The target was a putative periplasmic immunity lipoprotein of the type VI secretion system in Serratia. Its site comprised a face of β-strands, the neighboring loops and a hydrophobic N-terminal helix.

Target sequence: MKKLFFLNFVFLLTACPGYQDKIVAKIPANVAIKDNDVCIWSHGQKGEKVTAIQIYSEEGGRLVKTFSDNPLYPDDKECLPTFSYKFKLGDNYRIYYDIQASEGKFYQLTASFTLLSDEKGSLHINKDEIK

Starting minibinder, 82 residues in three helices: NEKRELRRFIRELFEEMFRRLLARHRYLRQQMYRYRRYNPNPSEFEYYFRIAERIIEFQLRILSFLEDFFLSDEFLDFILED

This is the structural model for those sequences.
Amino acid sequence: MKKLFFLNFVFLLTACPGYQDKIVAKIPANVAIKDNDVCIWSHGQKGEKVTAIQIYSEEGGRLVKTFSDNPLYPDDKECLPTFSYKFKLGDNYRIYYDIQASEGKFYQLTASFTLLSDEKGSLHINKDEIK
Amino acid sequence: NEKRELRRFIRELFEEMFRRLLARHRYLRQQMYRYRRYNPNPSEFEYYFRIAERIIEFQLRILSFLEDFFLSDEFLDFILED
Repeated sequence: MKKLFFLNFVFLLTACPGYQDKIVAKIPANVAIKDNDVCIWSHGQKGEKVTAIQIYSEEGGRLVKTFSDNPLYPDDKECLPTFSYKFKLGDNYRIYYDIQASEGKFYQLTASFTLLSDEKGSLHINKDEIK
Repeated sequence: NEKRELRRFIRELFEEMFRRLLARHRYLRQQMYRYRRYNPNPSEFEYYFRIAERIIEFQLRILSFLEDFFLSDEFLDFILED
């Protein structure tokens, strides 16, 4: 009964009225360690806006934010905000930034990586291959 | 083993739900941009689009709460017992 109840609940969640997602261009972001912290950046164009962020890891959980009134986009090659998300050694991260271009089109910056330390305790990034 | 696999299943399910909800958010912003450019009385339509965006933001918060609940040890132990 418990397993049947859970299966029915899952079915109801997946039965949400179908929204067909448009294909959105996905562009790998650069990821590196800067000032002993994770830095994610890309080549942004003037007038582009960050409208949403999602960060996911198995241990740290999921952070999702939207920026309806105050879109963000740092200067070209500046680190994109992570909103105090705690990055831990040994965990794998998937990060998505939704970018609205100046003409209202969207693309998505993506990053997938594992945070590691070397023999001296210095942080480094091991980038995952995109699925 | 069974618990870890169920956690993985739940996380994958919620990842899809977040993806769809964020895609809906992108769609609403695209529609608001279009209507702002071509509507002589944009304030009324922007009001409805803003309401829709806040509903999506609320749904994201509900999804986040539900994900945390379904991944909790209390829930997983309850489902897997008996």

All structures and outcomes here were computed, and none was measured. Each candidate was built on the working design, the best up to that point, and compared with it. Substituted residues belong to the binder, and their contact partners to the target.

## Candidate 1

Glu53→Leu/Glu67→Asp altered helix 2, where Glu53 hydrogen-bonded to target Ser68 and Glu67 formed a salt bridge with target Arg62. Predicted binding was indistinguishable from the starting design's, so neither was kept. Leu53 lost contact, while the shorter Asp67 preserved the bridge, suggesting that this Ser68 bond was dispensable.

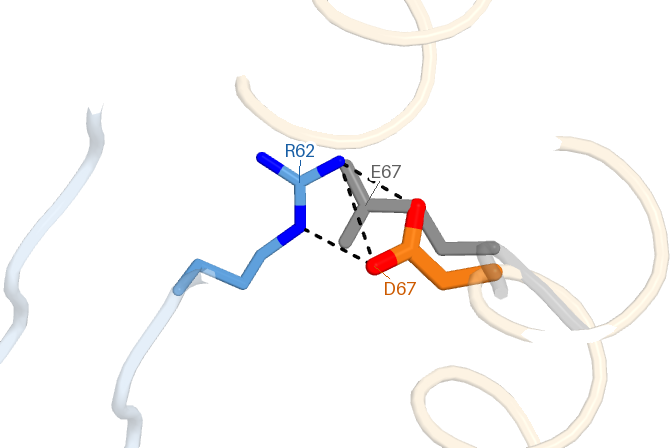
Glu67→Asp beside target Arg62, with the old side chain gray, the new one orange and the target blue. Throughout, dashed lines are the polar contacts of just the one model drawn; only those that persist from model to model count as bonds in the text.

## Candidate 2

Phe9→Met/Arg11→Tyr changed helix 1. Phe9 lay against target Phe6 and Val10, while Arg11 touched Tyr56 and bonded to the Glu58 backbone. The variant lost predicted affinity and was dropped. Met9 made no lasting contact, and Tyr11 met target Tyr56 and Gly61, its backbone bonding to Arg62. Lost hydrophobic packing or the lost loop bond could have been responsible.

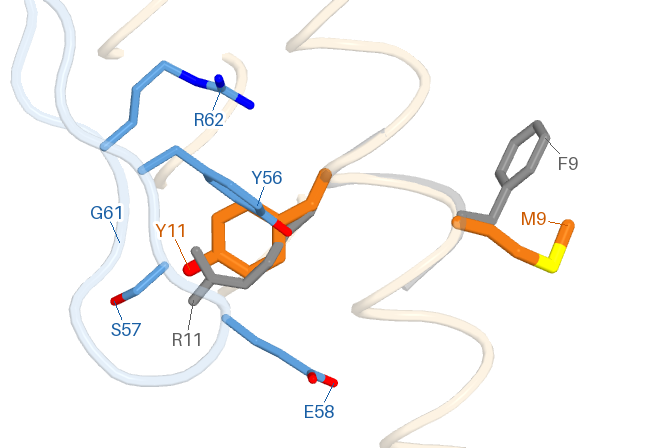
Phe9→Met/Arg11→Tyr with target Tyr56, Glu58, Gly61 and Arg62, the old binder overlaid on the new pose.

## Candidate 3

Ala23→Val/Arg24→Gln replaced helix 1 residues resting on target Asp21 and Tyr19, respectively. Following these substitutions, modeled binding was greatly reduced, and both were discarded. The new residues only grazed the target, and binder Arg54 lost its bridge to Asp69. Branched valine may have fitted poorly where alanine sat, or glutamine may have lacked arginine's reach.

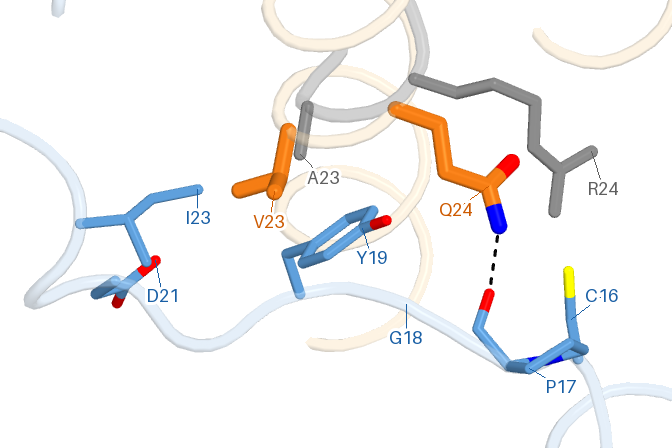
Ala23→Val/Arg24→Gln near target Cys16, Tyr19 and Asp21.

## Candidate 4

Glu12→Arg/Ile79→Val changed a helix 1 residue without a steady partner and a helix 3 residue touching target Lys2 and Phe6. When modeled, the complex was stabilized, and this became the working design. Arg12 bridged to target Glu58 despite the nearby positive Arg94, while Val79 made only glancing contact. Binder Arg4 and Arg8 also gained bridges to the Glu58–Glu59 loop, so charge complementarity was a plausible cause, though neither substitution was tested alone.

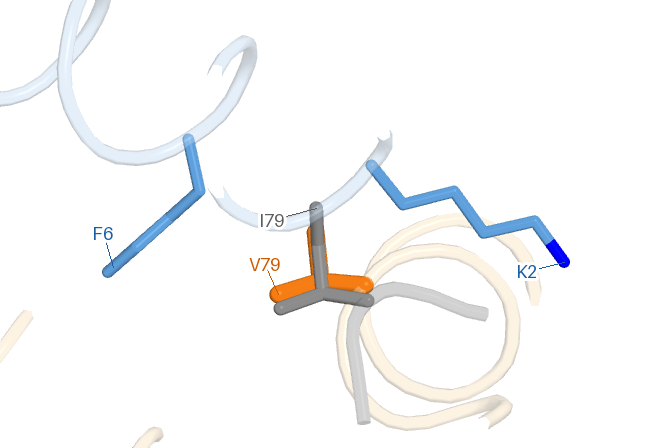
Ile79→Val beside target Lys2 and Phe6.

## Candidate 5

Arg11→Tyr/Phe14→Leu altered helix 1, where Arg11 now bonded to the backbone of target Glu58, Glu59 and Gly60, and Phe14 touched target Phe9. Predicted binding showed a large decrease, and the pair was rejected. Tyr11 retained only Tyr56, Leu14 merely brushed Arg62, and binder Arg8 and Arg12 lost bridges. Tyrosine probably could not replace arginine's spread of hydrogen-bond donors, and lost aromatic packing may have added to the cost.

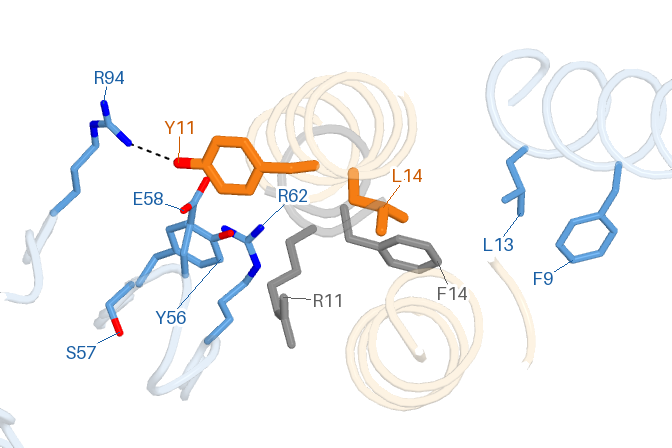
Arg11→Tyr/Phe14→Leu with target Phe9, Tyr56, Glu58 and Arg62.

## Candidate 6

Tyr27→Trp/Arg36→Pro changed helix 1 residues that lightly touched target Gln20 and Glu103, respectively. The candidate was predicted to bind more loosely and was set aside. Trp27 skimmed Tyr19 and Lys22, and Pro36 had no partner. Proline may have disturbed the helix, but these faint contacts explained little.

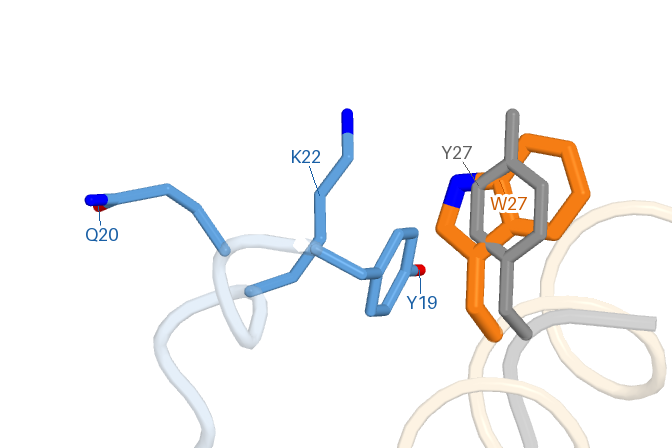
Tyr27→Trp near target Tyr19, Gln20 and Lys22.

## Candidate 7

Arg11→Tyr/Glu15→Leu replaced the loop-binding arginine and a helix 1 glutamate that touched target Tyr56, bridged to Arg94 and bonded to Tyr96. The variant lost predicted affinity and was not kept. Tyr11 held Tyr56 and the Glu58 backbone but no other loop bonds, and Leu15 scarcely reached the target. Every candidate containing Tyr11 had fared worse, implicating it without isolating it.

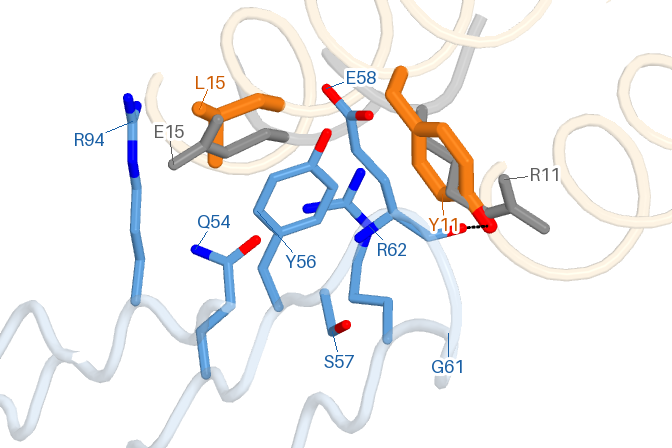
Arg11→Tyr/Glu15→Leu with target Tyr56, Glu58, Arg62 and Arg94.

## Candidate 8

Arg12→His/Leu13→Phe changed helix 1 residues that bridged to target Glu58 and grazed target Leu13, respectively. Following the change, expected binding was reduced, and the working design stayed. Phe13 settled against Val10, but His12 had no partner, and binder Arg4 and Arg8 lost their bridges to Glu59. The added packing apparently could not make up for weaker charge pairing.

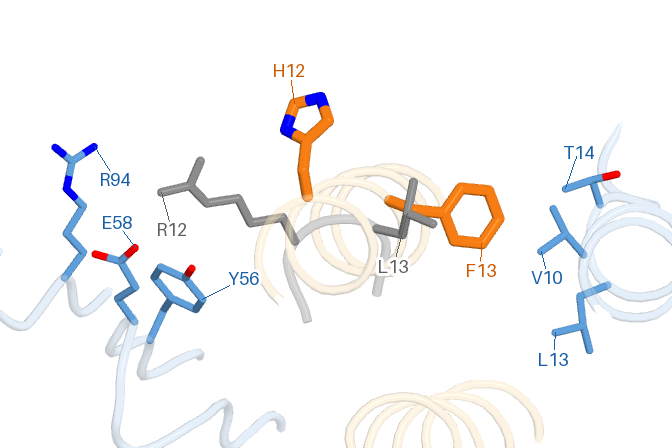
Arg12→His/Leu13→Phe near target Val10, Leu13 and Glu58.

## Candidate 9

Phe18→Tyr/Arg54→Phe altered a helix 1 ring lying on target Arg62 and Val64, and a helix 2 bridge to Asp69. The modeled complex was about as stable as before, so neither was adopted. Tyr18 kept that packing, reached Tyr56 and bonded to Arg62, while Phe54 lost contact. The effects may have been small or may have canceled.

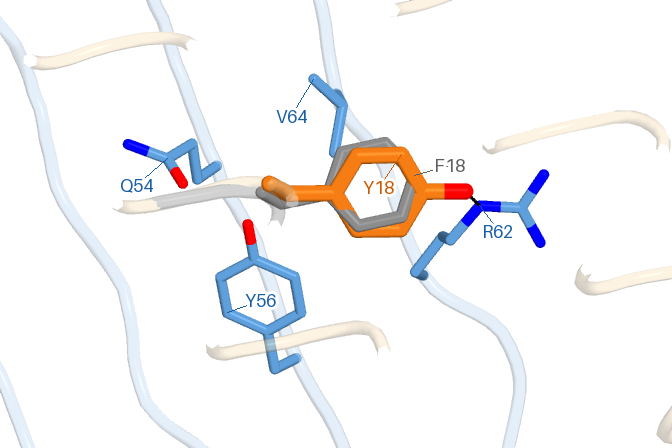
Phe18→Tyr among target Gln54, Tyr56, Arg62 and Val64.

## Candidate 10

Glu15→Gln/Asp82→Gln neutralized two acidic side chains. Glu15 contacted target Tyr56, Arg94 and Tyr96, while terminal Asp82 by then had no steady partner. Predicted binding increased, and this became the working design. Gln15 stayed on Tyr56 and bonded to Arg62, Gln82 remained free, and binder Arg12 no longer sat near target Arg94. A neutral amide may have let the neighboring arginines settle better, although removing either negative charge could have helped.

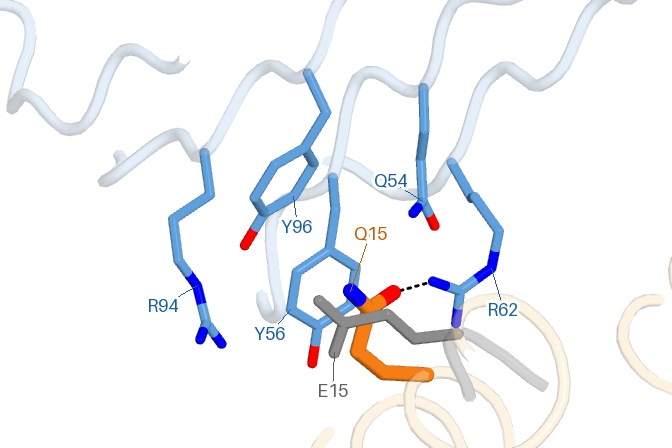
Glu15→Gln among target Tyr56, Arg62, Arg94 and Tyr96.

## Candidate 11

Arg8→Tyr/Arg54→His replaced arginines bridging from helix 1 to target Glu58 and Glu59, and from helix 2 to Asp69. Binding was predicted to be looser, and both were dropped. The binder shifted, Tyr8 lost contact and His54 barely reached Asp69. Since candidate 9 had tolerated losing the Asp69 bridge, the loss of Arg8 was the likelier cause.

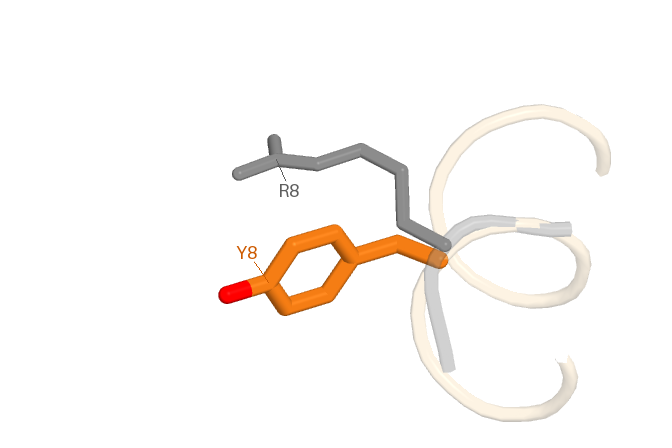
Arg8→Tyr, the old binder overlaid on the new pose, with no target residue close enough to draw.

## Candidate 12

Phe18→Glu/His25→Gln changed helix 1 over the strands, where Phe18 covered target Arg62 and Val64, and His25 touched Thr66 and bonded to Ser68. The variant suffered a large loss of predicted affinity and was discarded. Glu18 bridged to Arg62 and bonded to Tyr56 but left Val64, while Gln25 made only faint contact. New polar bonds seemingly could not replace the rings' packing.

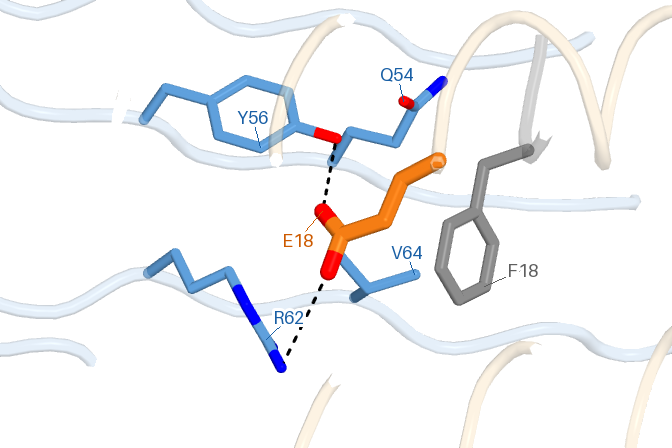
Phe18→Glu beside target Tyr56, Arg62 and Val64.

## Candidate 13

Arg54→Lys/Asp73→Glu exchanged the partner of target Asp69 and a helix 3 residue without steady contact. Afterward, computed binding was essentially unaltered, and the working design stood. Lys54 kept the bridge and Glu73 stayed free, consistent with both charges being conserved.

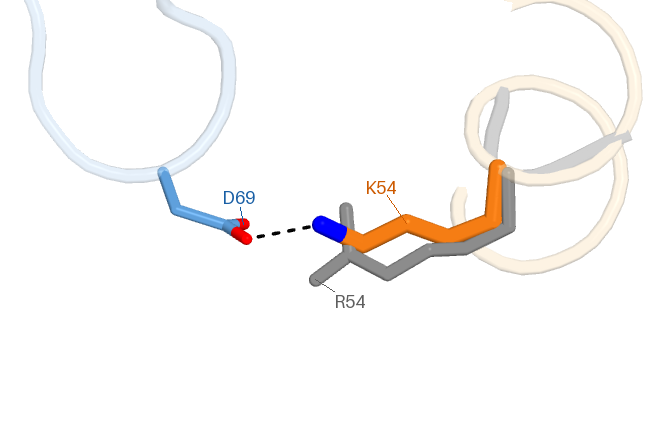
Arg54→Lys with target Asp69, the old binder overlaid on the new pose.

## Candidate 14

Glu16→Pro/Arg19→Glu altered helix 1, where Glu16 had no partner and Arg19 bridged to target Asp21. When modeled, the complex was largely unaffected, and neither was retained. Pro16 made no contact, and Glu19 only brushed Gln54 and Tyr96. The bridge appeared expendable, though the contacts did not explain why a helical proline was tolerated.

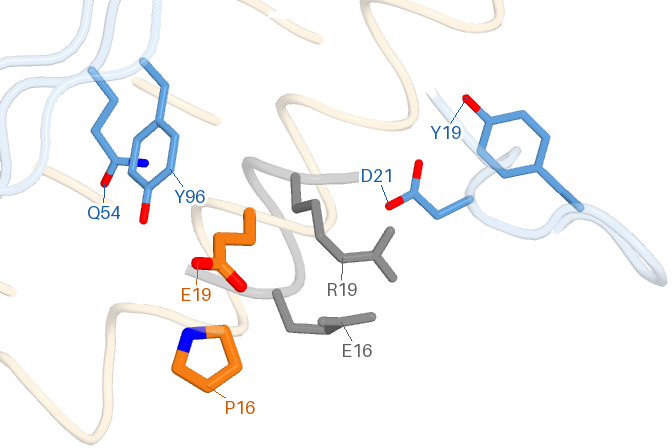
Glu16→Pro/Arg19→Glu near target Asp21, Gln54 and Tyr96.

## Candidate 15

Arg19→Glu/Gln59→Glu again replaced the partner of target Asp21, along with a noncontacting helix 2 residue. Predicted binding showed no clear change, so the working design remained. Glu19 again grazed Gln54 and Tyr96, and binder Glu59 stayed free, supporting a minor role for that bridge.

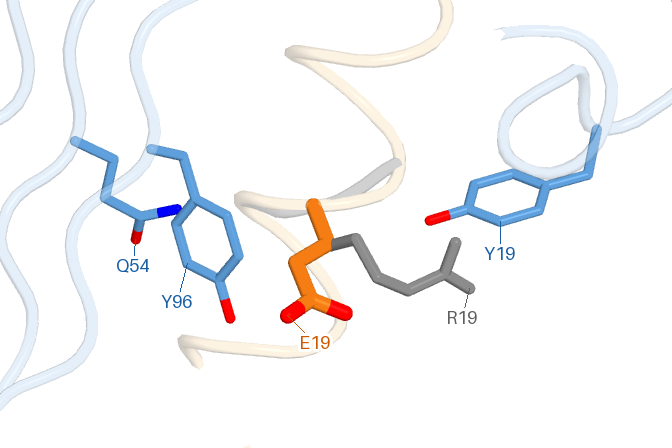
Arg19→Glu with target Tyr19, Gln54 and Tyr96, the old binder overlaid on the new pose.

## Candidate 16

Ile51→Thr/Phe65→Ala shrank two helix 2 residues lacking steady target contacts. The candidate was predicted to bind much like the working design and was not kept. Neither replacement engaged the target, which probably explained the result.

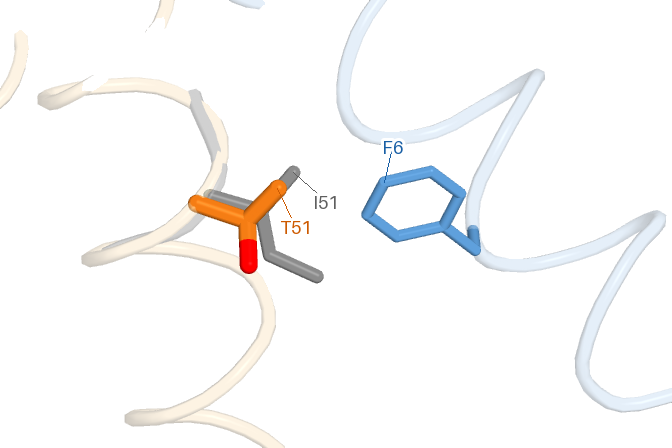
Ile51→Thr with target Phe6, the old binder overlaid on the new pose.

## Candidate 17

Arg19→Glu/Arg29→Leu changed the Asp21 partner and another helix 1 arginine, which touched target Thr51 and Phe106, bonded to Gln100 and sat near Lys49. Predicted affinity was on a par with the working design, which stayed. Leu29 preserved the packing without the hydrogen bond, a loss perhaps offset by relieving repulsion from Lys49.

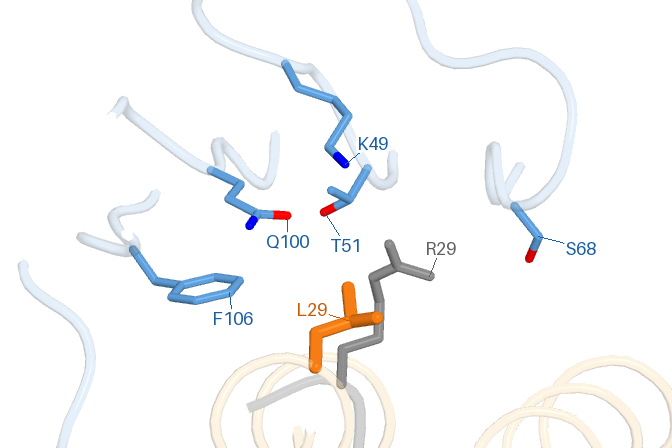
Arg29→Leu among target Lys49, Thr51, Gln100 and Phe106.

## Candidate 18

Arg29→Met/Glu57→Val replaced that same arginine and a helix 2 glutamate bonded to target Thr66 and Ser68. Following these substitutions, modeled binding was about the same, and neither was adopted. Met29 still rested on Phe106, while Val57 hardly touched Thr66, suggesting that these polar bonds contributed little.

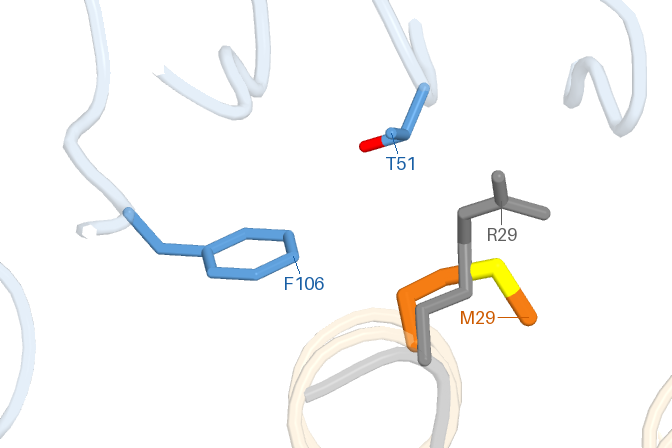
Arg29→Met with target Thr51 and Phe106, the old binder overlaid on the new pose.

## The resulting design

Candidate 10 was the best overall. It carried Glu12→Arg/Glu15→Gln/Ile79→Val/Asp82→Gln and was predicted to bind far better than the start, with a confidently modeled interface.

Final sequence: NEKRELRRFIRRLFQEMFRRLLARHRYLRQQMYRYRRYNPNPSEFEYYFRIAERIIEFQLRILSFLEDFFLSDEFLDFVLEQ

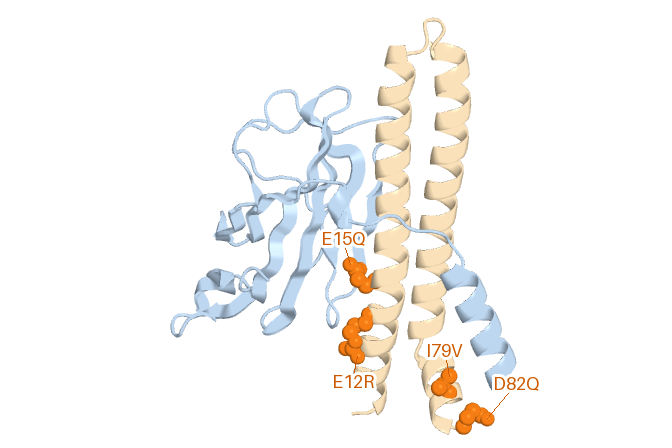
The final complex, with the target pale blue, the binder pale orange and substituted side chains as orange spheres.

Because substitutions came in pairs, preferences at single positions remained inferences. The predictions favored an interface carried by binder helix 1, with arginines at 4, 8 and 12 facing target Glu58 and Glu59, and Arg11 bonding to that loop's backbone. They also favored neutral, polar glutamine at 15, an aromatic ring at 18 over target Arg62 and Val64, and keeping binder Ala23, Arg24 and His25.

Binder positions 19, 53, 54 and 57 appeared tolerant, and 29 accepted hydrophobic side chains that still reached target Phe106. The changes to avoid, according to the predictions, were aromatic replacements for the loop-facing arginines, trading ring packing at 18 and 25 for flexible polar side chains, and disturbing the fit against target Tyr19 and Asp21.